Client: The target is a DUF2241 domain-containing protein from Alphaproteobacteria, possibly just one domain of it. Its sequence is: MTDPVSDRTAMIAQMAPRLTPGRFVFVTGAPEALSASALATYREDEGMSLILPLEVAATAGLDTTLPMRCITLQVHSALDGVGLTAAVADALAGAAIPCNVVAAYHHDHIFVPEDRTDDAMACLTALSEAAGE

The starting design is a 68-residue minibinder: RSRYEELIELANELYAKAKEKGASARLISFIERMRATFEKEKAENGDASEEIYNIIMIALEAYFKEVQ

Backbone model:
Amino acid sequence: MTDPVSDRTAMIAQMAPRLTPGRFVFVTGAPEALSASALATYREDEGMSLILPLEVAATAGLDTTLPMRCITLQVHSALDGVGLTAAVADALAGAAIPCNVVAAYHHDHIFVPEDRTDDAMACLTALSEAAGE
Amino acid sequence: RSRYEELIELANELYAKAKEKGASARLISFIERMRATFEKEKAENGDASEEIYNIIMIALEAYFKEVQ
Repeated sequence: MTDPVSDRTAMIAQMAPRLTPGRFVFVTGAPEALSASALATYREDEGMSLILPLEVAATAGLDTTLPMRCITLQVHSALDGVGLTAAVADALAGAAIPCNVVAAYHHDHIFVPEDRTDDAMACLTALSEAAGE
Repeated sequence: RSRYEELIELANELYAKAKEKGASARLISFIERMRATFEKEKAENGDASEEIYNIIMIALEAYFKEVQ
């Protein structure tokens, strides 16, 4: 029997950040039918927010001026766990790297500006290695 | 004609209708960017894949309904 990894230090040490292929944008004002092409949707009071592949957004005429890359934390997280998201966000903030977190059922996914991808990967890798010492 | 040529014609029709109906500045900008993207992709990368074409048609249909 395996329990979800919920100890903060163990989750950080085991998170194994992986750069996911593809370029994405966070958009709104898109037709809701494009939700089928989105990685994620969220219904807000202002309208539907979507994370779309860049090429889909561009061809639909949406704003693509801030392309993002997706870093998946490969550790399985417990939805009732604490600390992993905070540690990741704190590390990236300390490096002045914007991030947007999607805490999905199986994994956390971290979106960072495309031009900060290498820095973000290095930052998270160093965080994970330090926790595992 | 190619898929992007068809899409450009649809986007031009949509633009004309949007201007006639006084559509929002946001929708107008979406249509202008679509036209520019289609021309660029056709010139640089050839025609649209079937998958991209189908996605774009969904967007155009939604924008046409919004203009009404």

What is the site like?

Consultant: It is built mainly from helices and loops in two stretches of the target, T28 to S37 and E55 to D63, and the binder faces it with helices 2 and 3. Every structure and every effect on binding described here is computed, not measured. Each variant is compared with the parent, meaning the best design up to that point.

Client: What does the swap R26N do in the binder's helix 2?

Consultant: The variant is predicted to bind much more weakly, so the parent stays. R26 only grazes target G29, yet with asparagine the binder cannot be placed reliably. So faint a contact does not explain so large a loss.

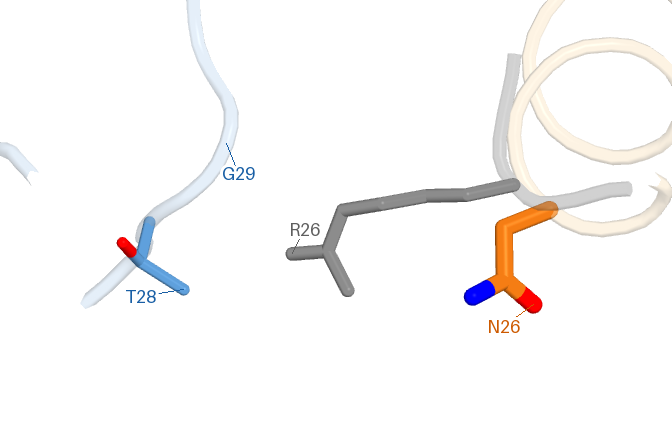
R26N laid onto the parent's pose near target T28 and G29, with the old side chain gray, the new one orange and target residues blue. In every panel, a dashed line is a polar contact in that particular model; the text goes by what most predictions agree on, which may be fewer bonds.

Client: How about Y63I, in helix 3?

Consultant: It comes out behind in the prediction and is dropped. Y63 rests against target P31 and hydrogen-bonds to the backbone of target A60. Isoleucine has neither a ring to lay against proline nor a hydroxyl to donate, which may be why this variant's placement is uncertain.

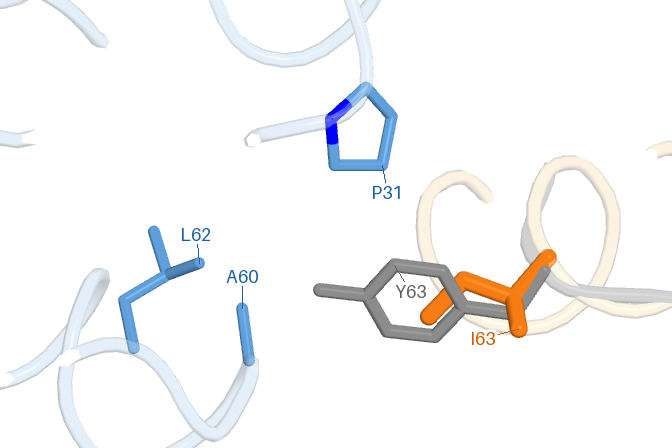
Y63I laid onto the parent's pose, with target P31, A60 and L62.

Client: And M34Y, in helix 2?

Consultant: That swap is predicted to be very damaging, and methionine stays. M34 lies against target T59 and A60, whereas the tyrosine variant finds no dependable binding position. A flexible chain probably fits where a broad, rigid ring cannot.

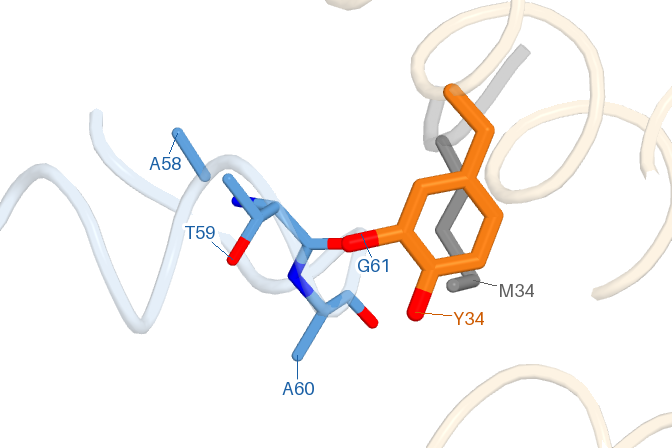
M34Y beside target A58, T59, A60 and G61.

Client: What happens with R26K?

Consultant: It falls far behind in the prediction, so R26 remains. Arginine's light touch on target G29 gives way to an unresolved arrangement. Lysine keeps the positive charge, so charge alone seems insufficient, but the contacts do not show what arginine supplies.

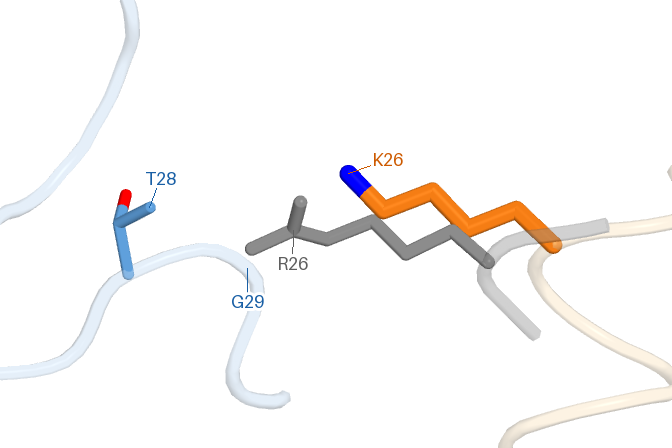
R26K near target T28 and G29.

Client: What about F30R, one turn along the same helix?

Consultant: This variant is predicted to bind much more tightly and becomes the parent. F30 leans on target G29, G61 and L62. R30 still lies against G61 and L62, and it hydrogen-bonds to the backbone of target T28 and G29. The likely benefit is that its long stem preserves packing while its tip donates to carbonyl oxygens, which phenylalanine cannot do.

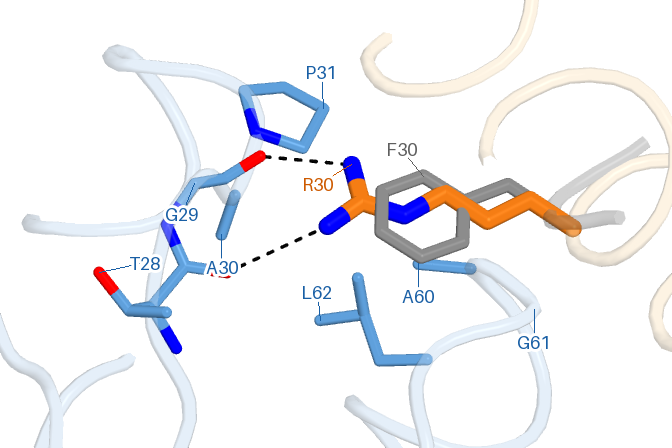
F30R among target T28, G29, G61, L62 and their neighbors.

Client: With R30 in place, what does E61D do in helix 3?

Consultant: Predicted binding is about the same, and the parent is kept. Neither glutamate nor aspartate at binder position 61 holds a lasting contact with the target, so shortening this acidic side chain presumably disturbs little.

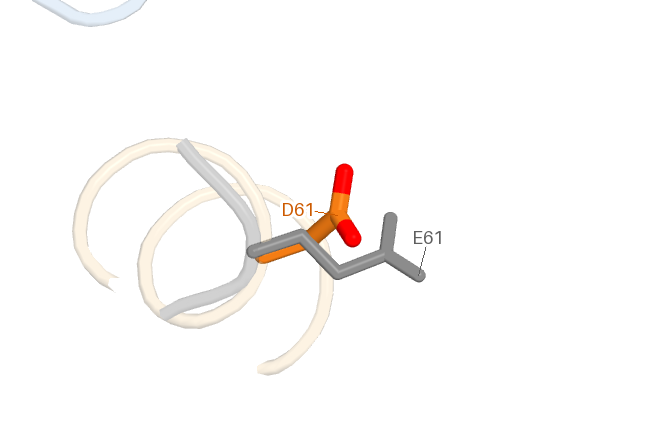
E61D, with no target residue close enough to be drawn.

Client: How does M34Y fare on this parent?

Consultant: Again it is predicted to bind far more weakly, and it is discarded. Methionine's fit against target T59 and A60 is replaced by a complex too uncertain to interpret. Having R30 apparently does nothing to make the ring acceptable.

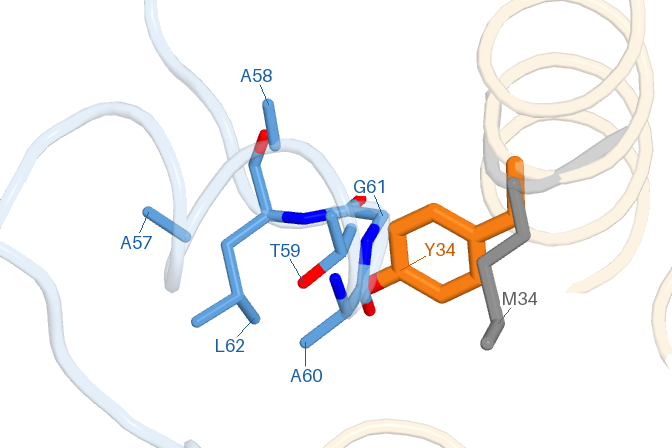
M34Y laid onto the parent's pose, with target residues A57 through L62.

Client: What of I52M, in helix 3?

Consultant: It comes out ahead in the prediction and is carried forward with R30. I52 just brushes target T59, while M52 settles against both T59 and E55 of the target. A longer, unbranched side chain may suit this edge of the site better.

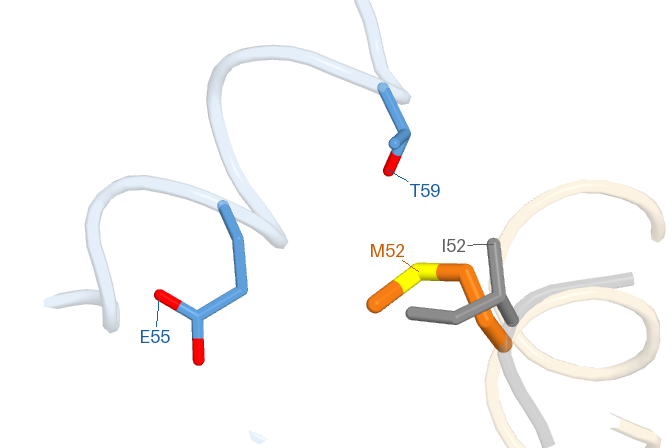
I52M beside target E55 and T59.

Client: And R30K?

Consultant: The swap is predicted to be tolerated, with no clear change, so R30 stays. Lysine keeps the packing against target G61 and L62 and the hydrogen bond to the target's G29 backbone, losing the one to T28. That suggests a long, positively charged donor is what matters, and the T28 bond is dispensable.

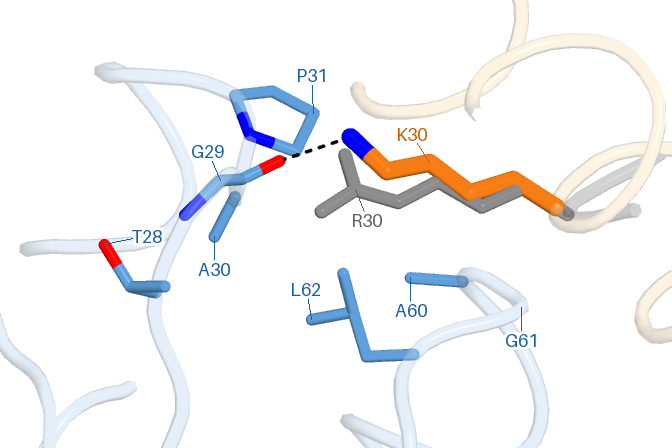
R30K among target T28, G29, G61, L62 and their neighbors.

Client: What does Y63H give?

Consultant: Much weaker predicted binding, so tyrosine is retained. Histidine still meets target P31, but the hydrogen bond to the backbone of target A60 is gone, probably because the shorter side chain cannot reach. Together with Y63I, this points to a need for both tyrosine's ring and its hydroxyl.

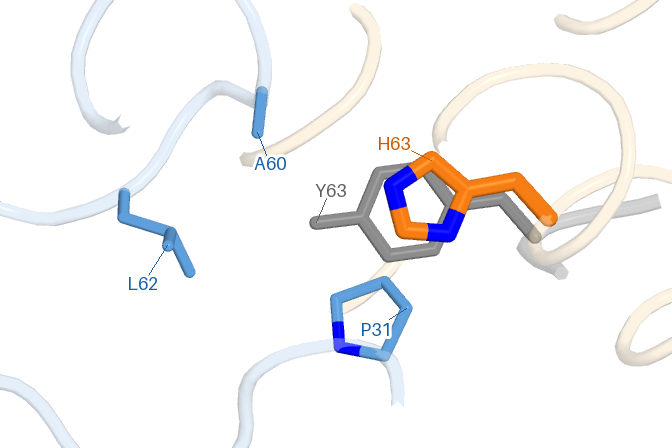
Y63H with target P31, A60 and L62.

Client: How does I56Q, in helix 3, turn out?

Consultant: It lands far behind the parent in the prediction and is set aside. Both side chains touch target T59, so the contacts alone give no explanation. One possibility is that glutamine's polar amide is costly to fit into a close-packed spot.

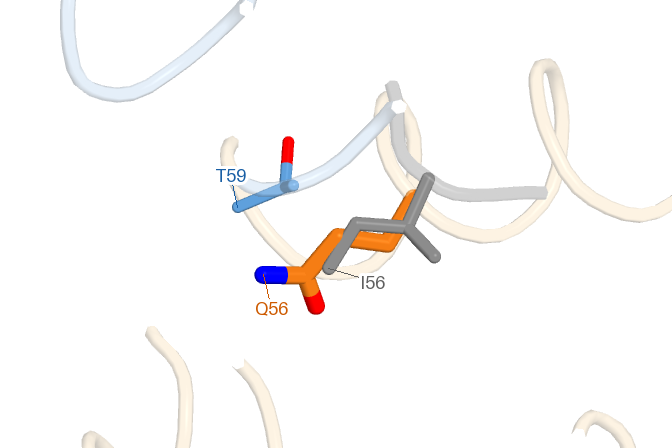
I56Q next to target T59.

Client: And the neighboring swap, I55Y?

Consultant: This one is predicted to bind more weakly, leaving I55 in place. Isoleucine sits against target V56, and tyrosine keeps that contact while also reaching target S37. Touching more of the target need not help, and the large ring may fit less well than a compact aliphatic group.

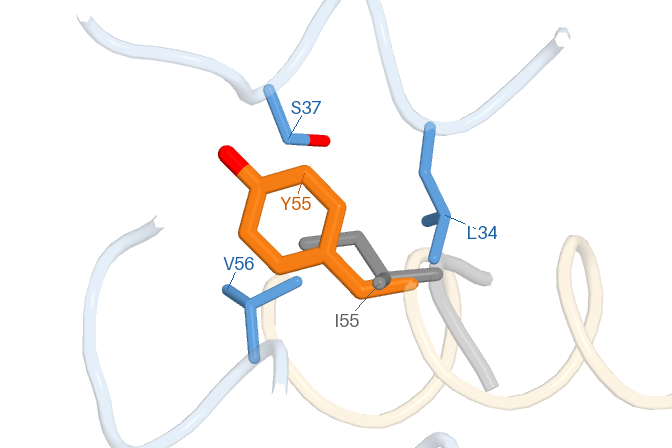
I55Y with target L34, S37 and V56.

Client: What happens with M52Q?

Consultant: The prediction puts it level with the parent, which keeps M52. Glutamine gives up methionine's contacts with target E55 and T59 and forms no stable replacement. Those contacts therefore seem not to explain the gain from I52M. Since methionine and glutamine are both unbranched near the backbone, removing isoleucine's branch may matter more.

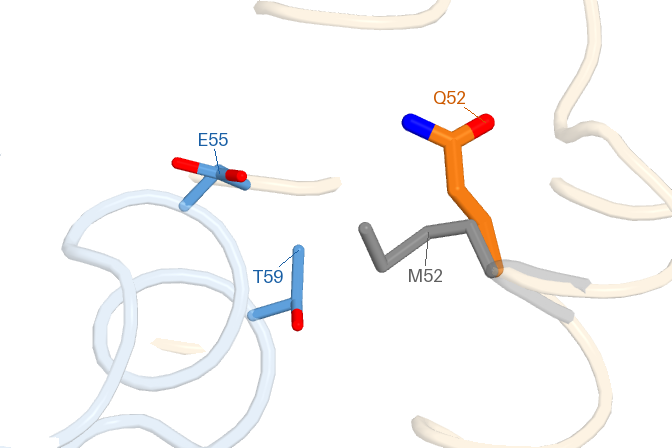
M52Q near target E55 and T59.

Client: What about A62I, further along helix 3?

Consultant: It is predicted to be damaging and is not kept. Either residue contacts target P31, but with isoleucine, binder I58 loses its contact with target A33. The extra bulk plausibly props this part of the helix away from the surface.

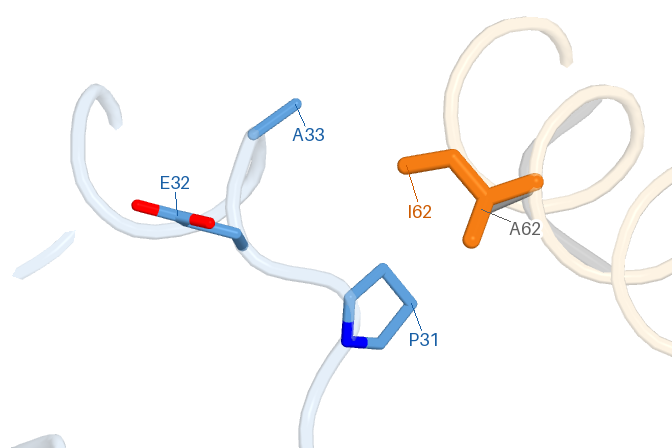
A62I beside target P31, E32 and A33.

Client: How does I56R do?

Consultant: Binding is predicted to be far weaker, so the parent stands. Where I56 rests on target T59, arginine leaves the binder without a trustworthy placement. A long, charged side chain is probably hard to accommodate so near the target's helix.

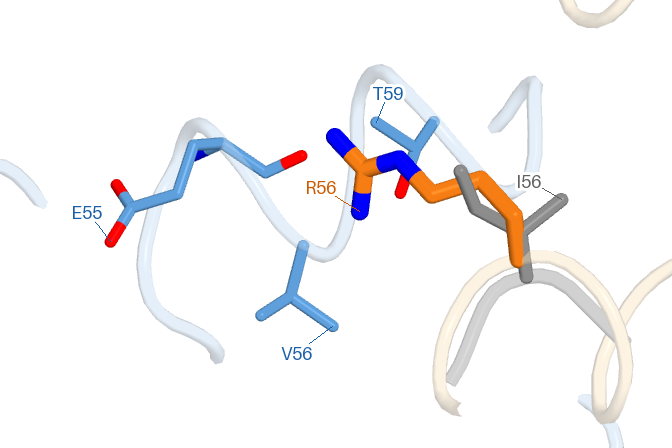
I56R laid onto the parent's pose, with target E55, V56 and T59.

Client: And I56A?

Consultant: That swap is predicted to be advantageous, and it joins R30 and M52 in the parent. Alanine only skims target T59, and binder T37, F38 and M52 lose their packing against that residue too. In exchange, binder I55 gains target L34 and T59, and binder I58 gains target L34. The smaller side chain seems to let helix 3 settle toward the hydrophobic patch around that leucine.

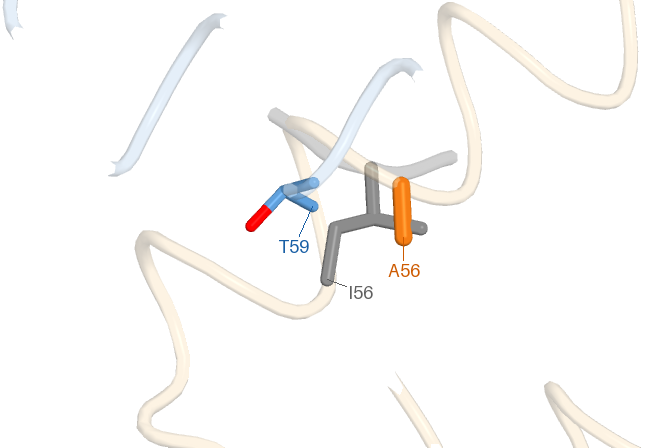
I56A next to target T59.

Client: What does I58M do on that same helix?

Consultant: It makes no clear difference to predicted binding, so I58 stays. Isoleucine contacts target A33 and L34, methionine keeps only A33, and binder I55 also lets go of L34. Because this costs so little, the target L34 contacts are unlikely to be the whole reason for the gain from I56A.

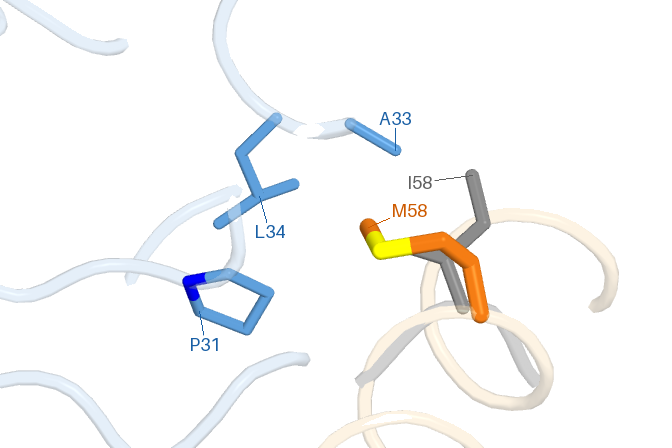
I58M with target P31, A33 and L34.

Client: What about A56L?

Consultant: It comes out far behind in the prediction, and alanine is kept. Leucine presses on target T59, and binder T37 and F38 return to that residue. Meanwhile, T37 loses its packing and backbone hydrogen bond with target A58, and binder I55 loses target L34. Isoleucine, glutamine, arginine and leucine all trail alanine despite their different chemistry, which suggests that space at position 56 is tight.

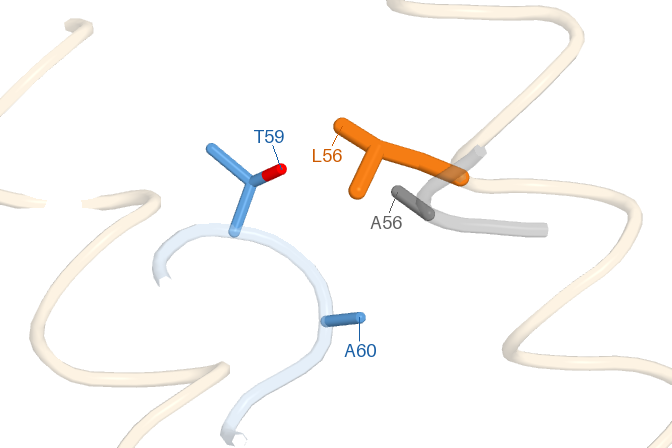
A56L beside target T59 and A60.

Client: And R33I, in helix 2?

Consultant: It is predicted to bind about as well as the parent, which remains unchanged. R33 lies against target G61 and hydrogen-bonds to its backbone, while isoleucine keeps only the packing. That bond appears to add little, perhaps because water can take its place.

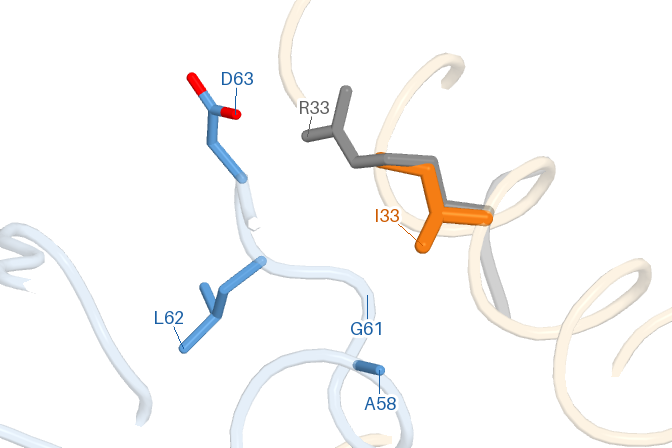
R33I with target A58, G61, L62 and D63.

Client: Which design ranks highest overall?

Consultant: The variant carrying F30R, I52M and I56A, which is predicted to bind much more tightly than the start and has a confidently modelled interface. Its sequence is: RSRYEELIELANELYAKAKEKGASARLISRIERMRATFEKEKAENGDASEEMYNIAMIALEAYFKEVQ

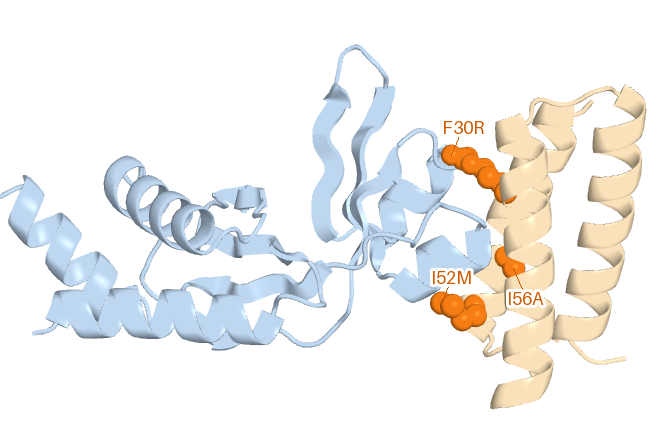
The whole final complex, with the target pale blue, the binder pale orange and the side chains from F30R, I52M and I56A as orange spheres.

Client: So what does this target want from a binder?

Consultant: The predictions favor well-placed hydrogen bonds to its backbone, surrounded by close packing. On binder helix 2, that means arginine or lysine at 30 to reach target G29, and flexible methionine at 34 against target A60. Arginine is preferred at 26, for reasons the contacts leave open. Binder T37 also bonds to the backbone of target A58, though no variant tests it.

On helix 3, they favor tyrosine at 63 for target P31 and the A60 backbone, isoleucine at 55 against target V56, and small alanines at 56 and 62, facing target T59 and P31. Methionine or glutamine serves at 52, and binder positions 33, 58 and 61 each accept the one alternative tried.

They argue against tyrosine at binder positions 34 and 55, shorter replacements for R26 or Y63, and added bulk at 56 or 62, even when the larger side chain still touches the target.